# Substitutions in a minibinder against a Ferroplasma zinc ribbon protein

The target is the ChsH2 rubredoxin-like zinc ribbon domain-containing protein from Ferroplasma.

Target sequence: MKLDEIYEEYNKHFSIGILPYTKCMNCGKVYYYPRDSCPVCGKGDLKIMQSTGHGTVYSYTKFNNGFYGIISFSEGFRAYMDISGNNPGIGMEVEIKFKKIKDNLLPYAELR

Starting binder: HKKSKMMKLFEKNEKKLEKVIKNRKKFLYGFSSKEFLEKFLENDEKYPDEMDEVFDELLKVNKKEILKEFEEDPDFFLEQIDRIVAYFVEKYEQ

Computed backbone of the complex, before any changes:
Amino acid sequence: MKLDEIYEEYNKHFSIGILPYTKCMNCGKVYYYPRDSCPVCGKGDLKIMQSTGHGTVYSYTKFNNGFYGIISFSEGFRAYMDISGNNPGIGMEVEIKFKKIKDNLLPYAELR
Amino acid sequence: HKKSKMMKLFEKNEKKLEKVIKNRKKFLYGFSSKEFLEKFLENDEKYPDEMDEVFDELLKVNKKEILKEFEEDPDFFLEQIDRIVAYFVEKYEQ
Repeated sequence: MKLDEIYEEYNKHFSIGILPYTKCMNCGKVYYYPRDSCPVCGKGDLKIMQSTGHGTVYSYTKFNNGFYGIISFSEGFRAYMDISGNNPGIGMEVEIKFKKIKDNLLPYAELR
Repeated sequence: HKKSKMMKLFEKNEKKLEKVIKNRKKFLYGFSSKEFLEKFLENDEKYPDEMDEVFDELLKVNKKEILKEFEEDPDFFLEQIDRIVAYFVEKYEQ
């Protein structure tokens, strides 16, 4: 799958409220950010997967009037996201929701 | 003038990271590769202390593992930069 096709599929998943991620079919590495080759083995056999959207706060910071950080997902990948809520903490559970940023619908992490 | 820790880490790995950036068509927040680099440089020049604040807080816990992941996965490092730059653009460049 070409990189442009992966970006298009990610945007399609966002629009229907699904968090995608990518799995290398050669070595099994999972990751969030779109790419055309596996960062571990270098192979290009990549498959877009659907996450349950359940994760935990791996790291966070206060930024502007909110929070931003790294979410660790049960599927084994990490991603940077806005964190919604007043009092995030390491290990707290989150559920992925979607909000419009400029002209794009993008995921954010809601504290449970 | 001061450079952020994130810019210094970027520059330490510049050849590798620029190769990955050139291979990308766009970033999740809509930047082209050229726009991404321009906005990163501009915001780092204007707000290096604020960039350090965010970077230090994100690495406050699990720092060793996060830094290792940056080294092993350039796209993960670029994702951090993309997100931070997008927030600075939103905040300061209405």

All structures and outcomes here are computed predictions, untested by experiment.

## K26->Y and V54->M

Rate K26->Y with V54->M: helps, hurts, or neutral? Hurts badly, the prediction says. In the starting binder, loop residue K26 grazes target Y7 and N11, while V54 in helix 3 rests against target F63. With both enlarged, no reliable complex emerges, and neither substitution can be blamed alone.

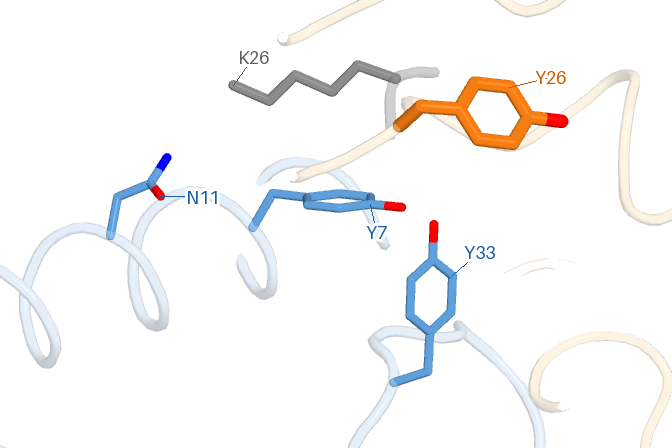
K26->Y overlaid on the earlier pose, with the old side chain gray, the new one orange, and target Y7, N11 and Y33 blue. Here and below, any dashes link polar atoms that lie close in one sampled model; the text goes by what most predictions agree on, which may be fewer bonds.

## E57->N

True or false: E57->N would cost the binder some predicted binding. False; it gains a great deal and becomes the running best. This helix 3 position leans on target T61 before and after. Nearby, binder V54 gains a backbone hydrogen bond to T61, while binder R83 and Y87 replace F76 against target Y80. A shorter, uncharged side chain may let the helix settle better against the target strand.

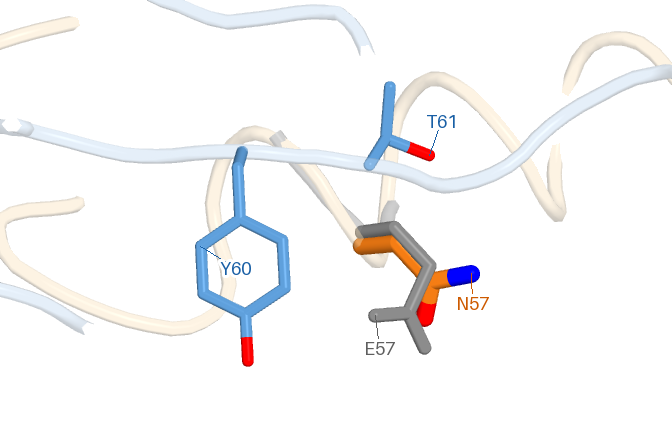
E57->N beside target Y60 and T61.

## F76->E

Should F76->E be considered a downgrade from the running best? Yes, a steep predicted downgrade. F76, in helix 5, lies against target Y33, I70 and R78. Glutamate keeps Y33 and hydrogen-bonds to target Y80, but gives up I70 and R78. The new polar bond probably cannot repay the loss of the ring's hydrophobic packing.

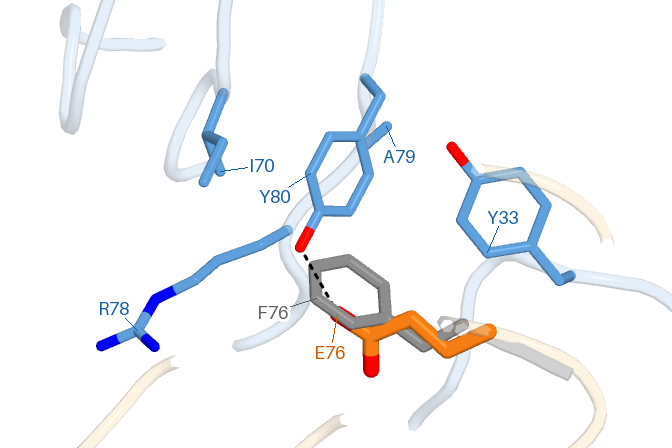
F76->E among target Y33, I70, R78 and Y80.

## I66->V and D73->P

Does I66->V with D73->P help, hurt, or change nothing? It hurts severely, leaving no dependable predicted complex. I66 in helix 4 normally meets target Y58 and I70, and loop residue D73 forms a salt bridge with target R35. Valine has less reach, and proline removes the charge while constraining the backbone, so either could be responsible.

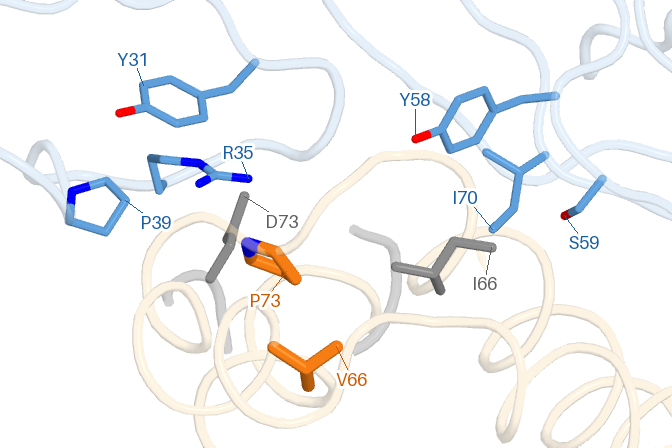
I66->V and D73->P overlaid on the earlier pose, near target R35, Y58 and I70.

## Y29->W and N57->W

True or false: Y29->W with N57->W would weaken binding. True, predicted binding falls sharply. Loop residue Y29 has no consistent partner in the running best, whereas N57 sits against target T61. Tryptophan may be too bulky there, but the double mutant cannot be placed reliably enough to tell.

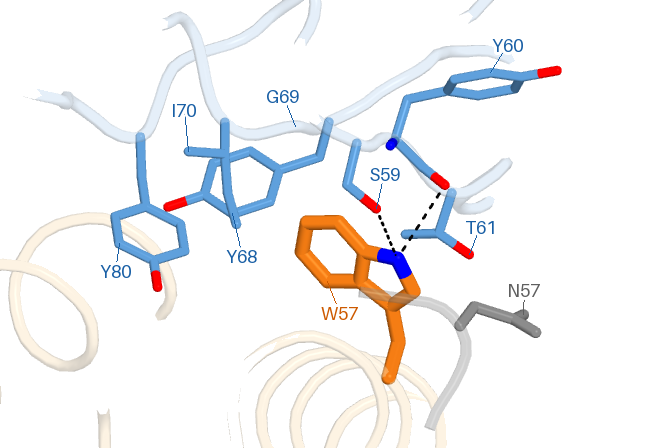
N57->W near target S59, Y60 and T61.

## N62->R and R83->N

Is the N62->R, R83->N mutant a step down? Yes, a predicted downgrade. At loop position 62, arginine preserves the packing on target Y58 and the hydrogen bond to its backbone. In helix 5, N83 still touches target Y80 but lacks arginine's salt bridge to target D82. That missing charge pair may contribute, though binder R24 also loses its hydrogen bond to target Y7.

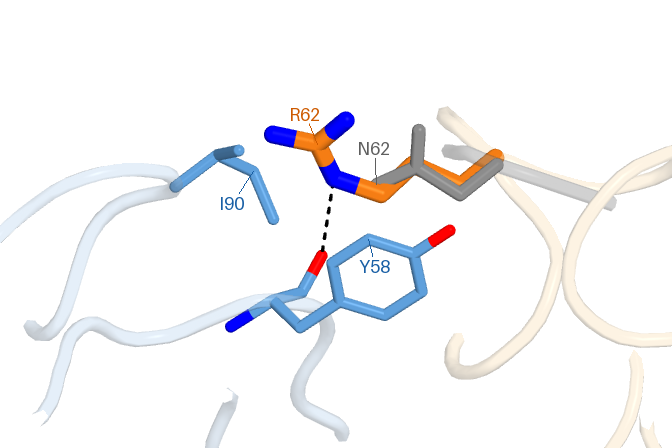
N62->R beside target Y58 and I90.

## N57->E and D73->L

Rate N57->E with D73->L: helpful, harmful, or neutral? Very harmful in the prediction, which finds no convincing fit. Restoring glutamate beside target T61 undoes the earlier beneficial substitution, and leucine cannot replace D73's salt bridge to target R35. How much the leucine adds to the damage is unclear.

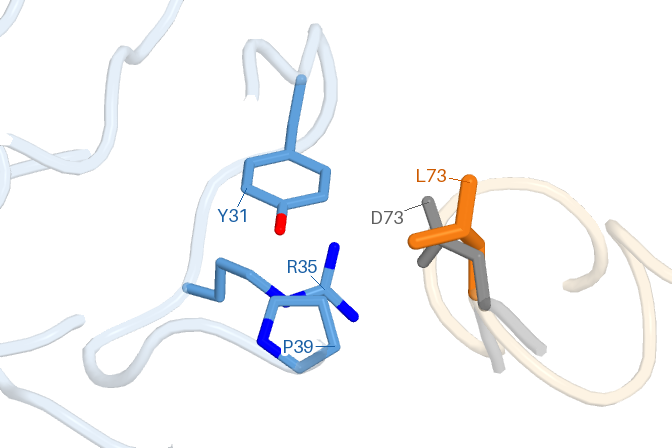
D73->L near target Y31, R35 and P39.

## F76->Y and K91->L

True or false: F76->Y with K91->L would sacrifice some binding. True, modelled binding drops. Leucine at 91, late in helix 5, keeps lysine's contacts with target F63 and N64. Tyrosine at 76 retains target R78 but loses Y33 and I70. Its hydroxyl may suit this largely hydrophobic patch poorly, although the two substitutions are not separated.

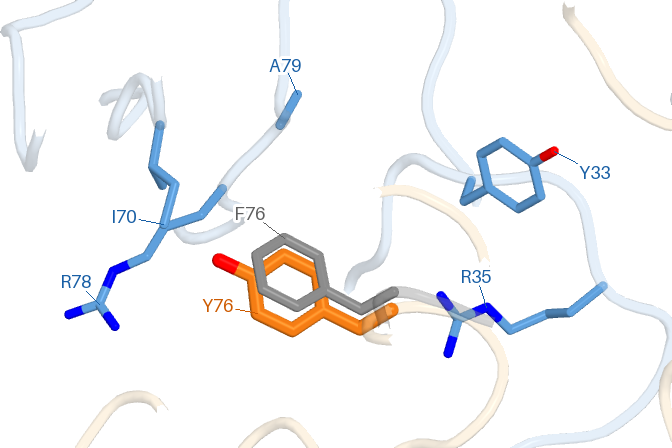
F76->Y among target Y33, I70 and R78.

## E65->Y and R83->N

Does E65->Y with R83->N count as a downgrade? Yes, a large one by prediction. E65 in helix 4 only brushes target Y58, while R83 lies on target Y80 and pairs with D82. The mutant removes both charges and has no trustworthy bound structure, so contacts cannot settle the cause.

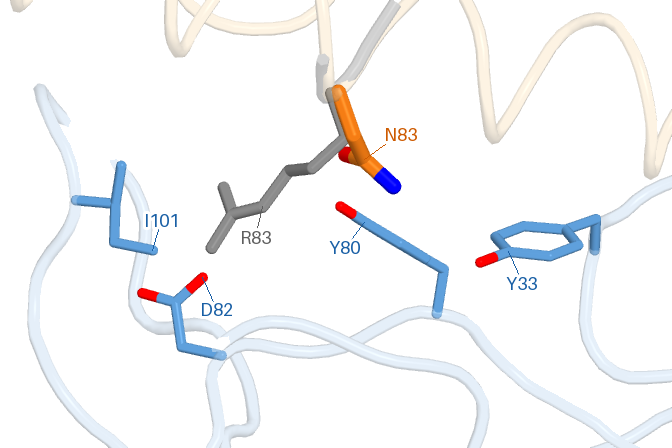
R83->N overlaid on the earlier pose, near target Y80 and D82.

## L28->V

Does L28->V help, hurt, or make no difference? It hurts predicted binding. From its loop, L28 nestles against target Y7, Y32 and Y33. Valine leaves that aromatic cluster and merely skims target N104. Hydrophobicity alone seems insufficient here, and leucine's extra reach probably matters.

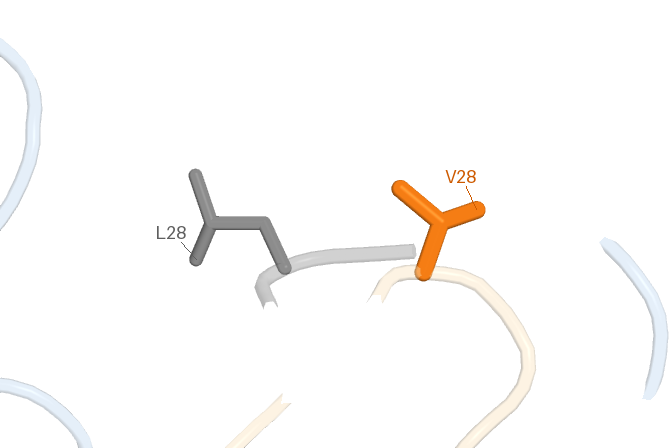
L28->V with the old binder overlaid on the new pose, and no target residue near enough to draw.

## R24->Q and D73->V

True or false: R24->Q with D73->V would cost binding. True, and the predicted loss is large. These loop residues make polar links, R24 through a hydrogen bond to target Y7 and D73 through its salt bridge to target R35. No credible complex survives their replacement. Every mutant lacking D73 fares badly, suggesting that the bridge matters, but each also carries another substitution.

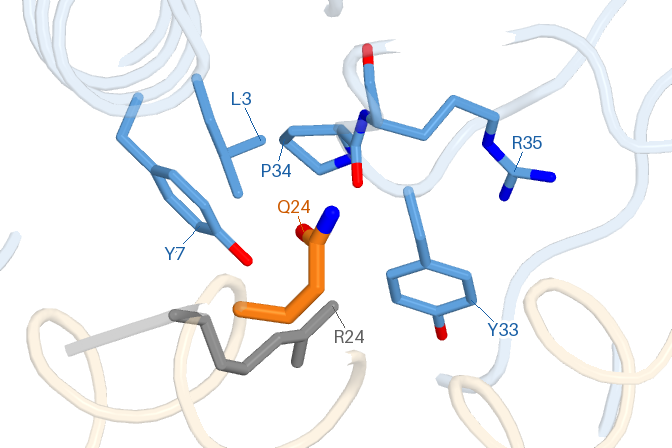
R24->Q overlaid on the earlier pose, near target L3, Y7 and Y33.

## R83->N and Y87->K

Should we regard R83->N with Y87->K as a downgrade? No, a predicted upgrade, and both join E57->N in the running best. N83 stays against target Y80 but surrenders the salt bridge to target D82. One turn along helix 5, K87 takes over that bridge, where tyrosine offered a hydrogen bond. It leaves Y80 but keeps target F63 and Y68. Relocating the positive charge may explain why R83->N is accommodated here, unlike in its earlier pairings.

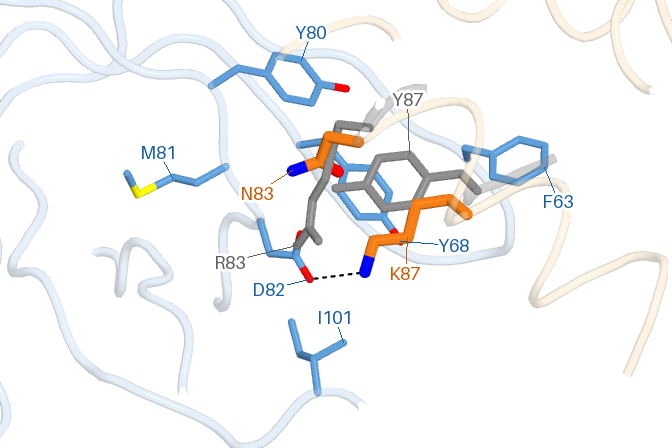
R83->N and Y87->K among target F63, Y68, Y80 and D82.

## F76->D

Rate F76->D: helps, hurts, or neutral? Hurts, as modelled. The ring's packing against target Y33, I70 and R78 gives way to glancing contact with Y33 and R35. As with glutamate, binder V54 and N62 also lose hydrogen bonds to the target, suggesting that the ring helps seat the wider interface.

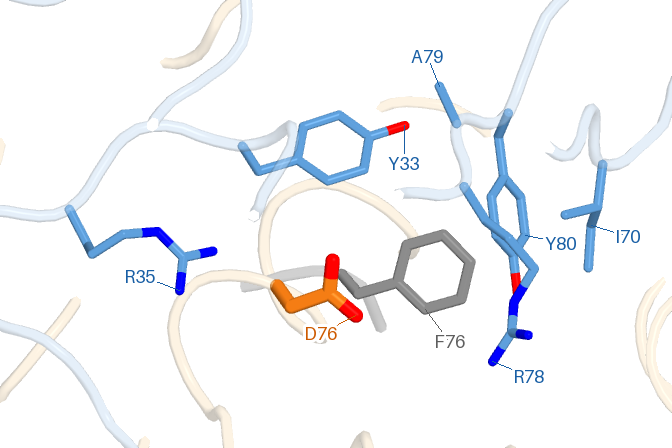
F76->D near target Y33, R35, I70 and R78.

## L58->W and K87->W

True or false: L58->W with K87->W would loosen the binder's hold. True, predicted binding suffers greatly, with no dependable placement. L58 in helix 3 is surrounded by target S59, Y60, T61, I70 and Y80, probably leaving little room for tryptophan. Replacing K87 also removes the charge that pairs with target D82. Either change could account for the loss.

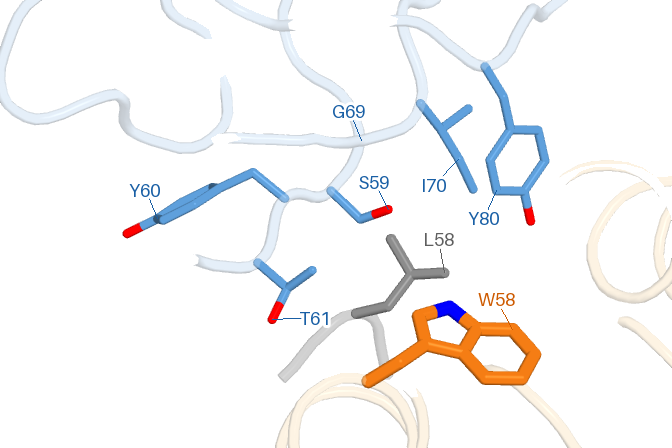
L58->W among target S59, Y60, T61, I70 and Y80.

## Y92->F

Is Y92->F a downgrade from the running best? Yes, it is predicted to be. Near the end of helix 5, either ring makes only marginal contact with target F63. The contacts do not explain why removing the hydroxyl matters.

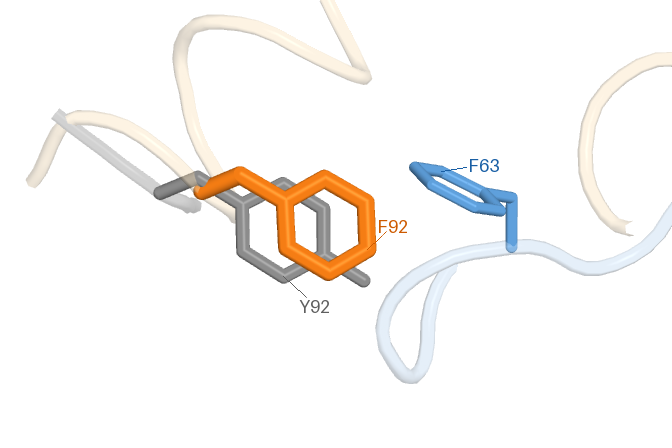
Y92->F beside target F63.

## N23->K and Q80->V

Is N23->K with Q80->V helpful, harmful, or neutral? Helpful by prediction, and both enter the running best. In helix 1, N23 scarcely reaches target L3 and D36, whereas lysine forms a salt bridge with D36. In helix 5, valine replaces glutamine against target Y80, offering the ring a nonpolar neighbour. Either or both may supply the gain, which comes despite binder D75 losing its bridge to target R35.

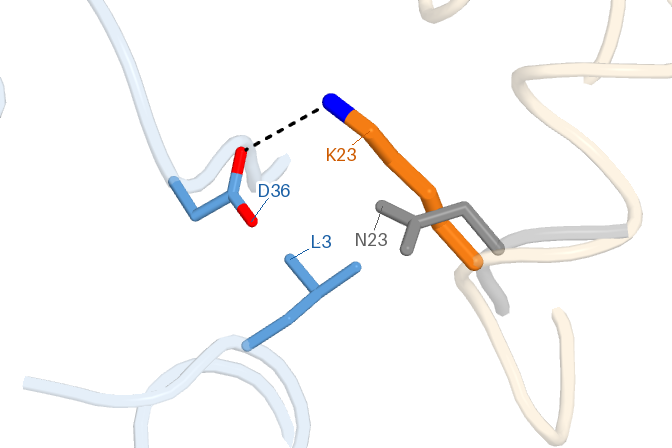
N23->K beside target L3 and D36.

## L58->I and V80->L

True or false: L58->I with V80->L would give up some binding. False; predicted binding is about the same, and the running best stands. I58 keeps the backbone hydrogen bond to target S59 and the packing on T61, I70 and Y80, though it no longer packs against S59 or Y60. L80 meets target Y80 as valine does. These modest aliphatic swaps appear tolerable together.

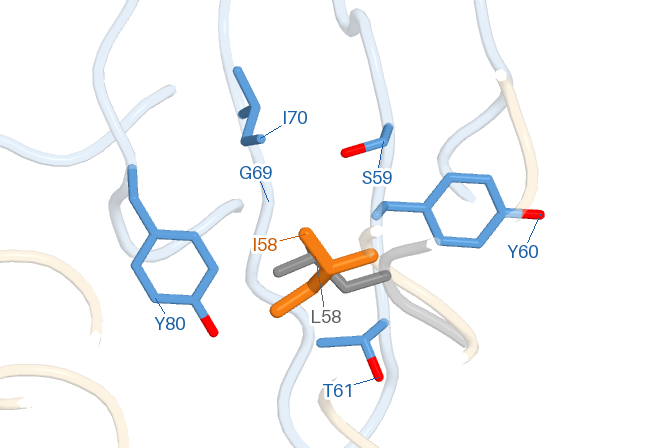
L58->I among target S59, T61, I70 and Y80.

## E90->I and K91->E

Would E90->I with K91->E be a downgrade? No, essentially a lateral move in the prediction, and neither is kept. Position 90 in helix 5 has no lasting target contact either way. E91 preserves the packing on target F63 and N64 and adds a hydrogen bond to N64, a reminder that an extra contact need not improve a design.

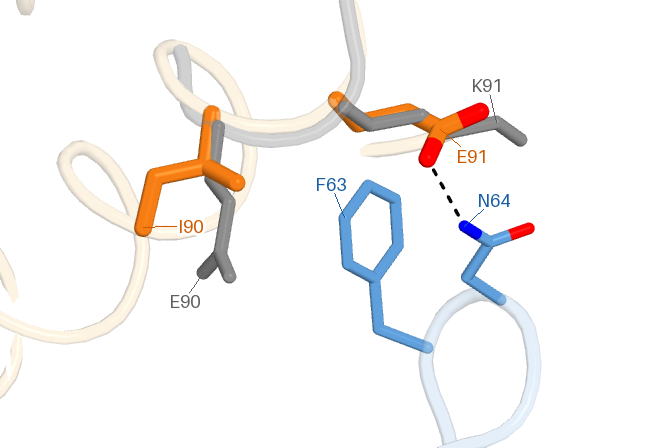
E90->I and K91->E with target F63 and N64.

## The resulting design

The best design carries N23->K, E57->N, Q80->V, R83->N and Y87->K. It is predicted to be far better than the start, with a confidently modelled interface.

Final sequence: HKKSKMMKLFEKNEKKLEKVIKKRKKFLYGFSSKEFLEKFLENDEKYPDEMDEVFDNLLKVNKKEILKEFEEDPDFFLEVIDNIVAKFVEKYEQ

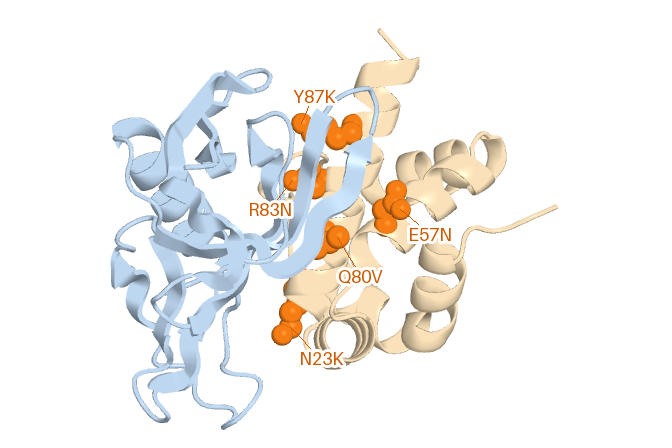
The final complex, with the target pale blue, the binder pale orange, and side chains that differ from the start as orange spheres.

## What this target wants from a binder

The predictions favor well-fitted hydrophobic side chains at the main packing sites: leucine at binder position 28 for target Y7, Y32 and Y33, leucine or perhaps isoleucine at 58 along the target's S59 to T61 strand, and phenylalanine at 76 against target Y33, I70 and R78. Beside target T61, they strongly prefer asparagine to glutamate at 57, the only gain traced to a single substitution. Valine or leucine at 80 suits target Y80.

Around that core, they favor complementary charges: binder K23 for target D36, binder D73 for target R35, and a positive side chain for target D82, best supplied by binder K87 alongside N83. This evidence comes from paired substitutions, so it is less certain.

The predictions argue against acids at 76, shortening L28 and removing the hydroxyl of Y92. More tentatively, they discourage tyrosine at 76 and tryptophan at 57 or 58, where the binder lies close against the target strand.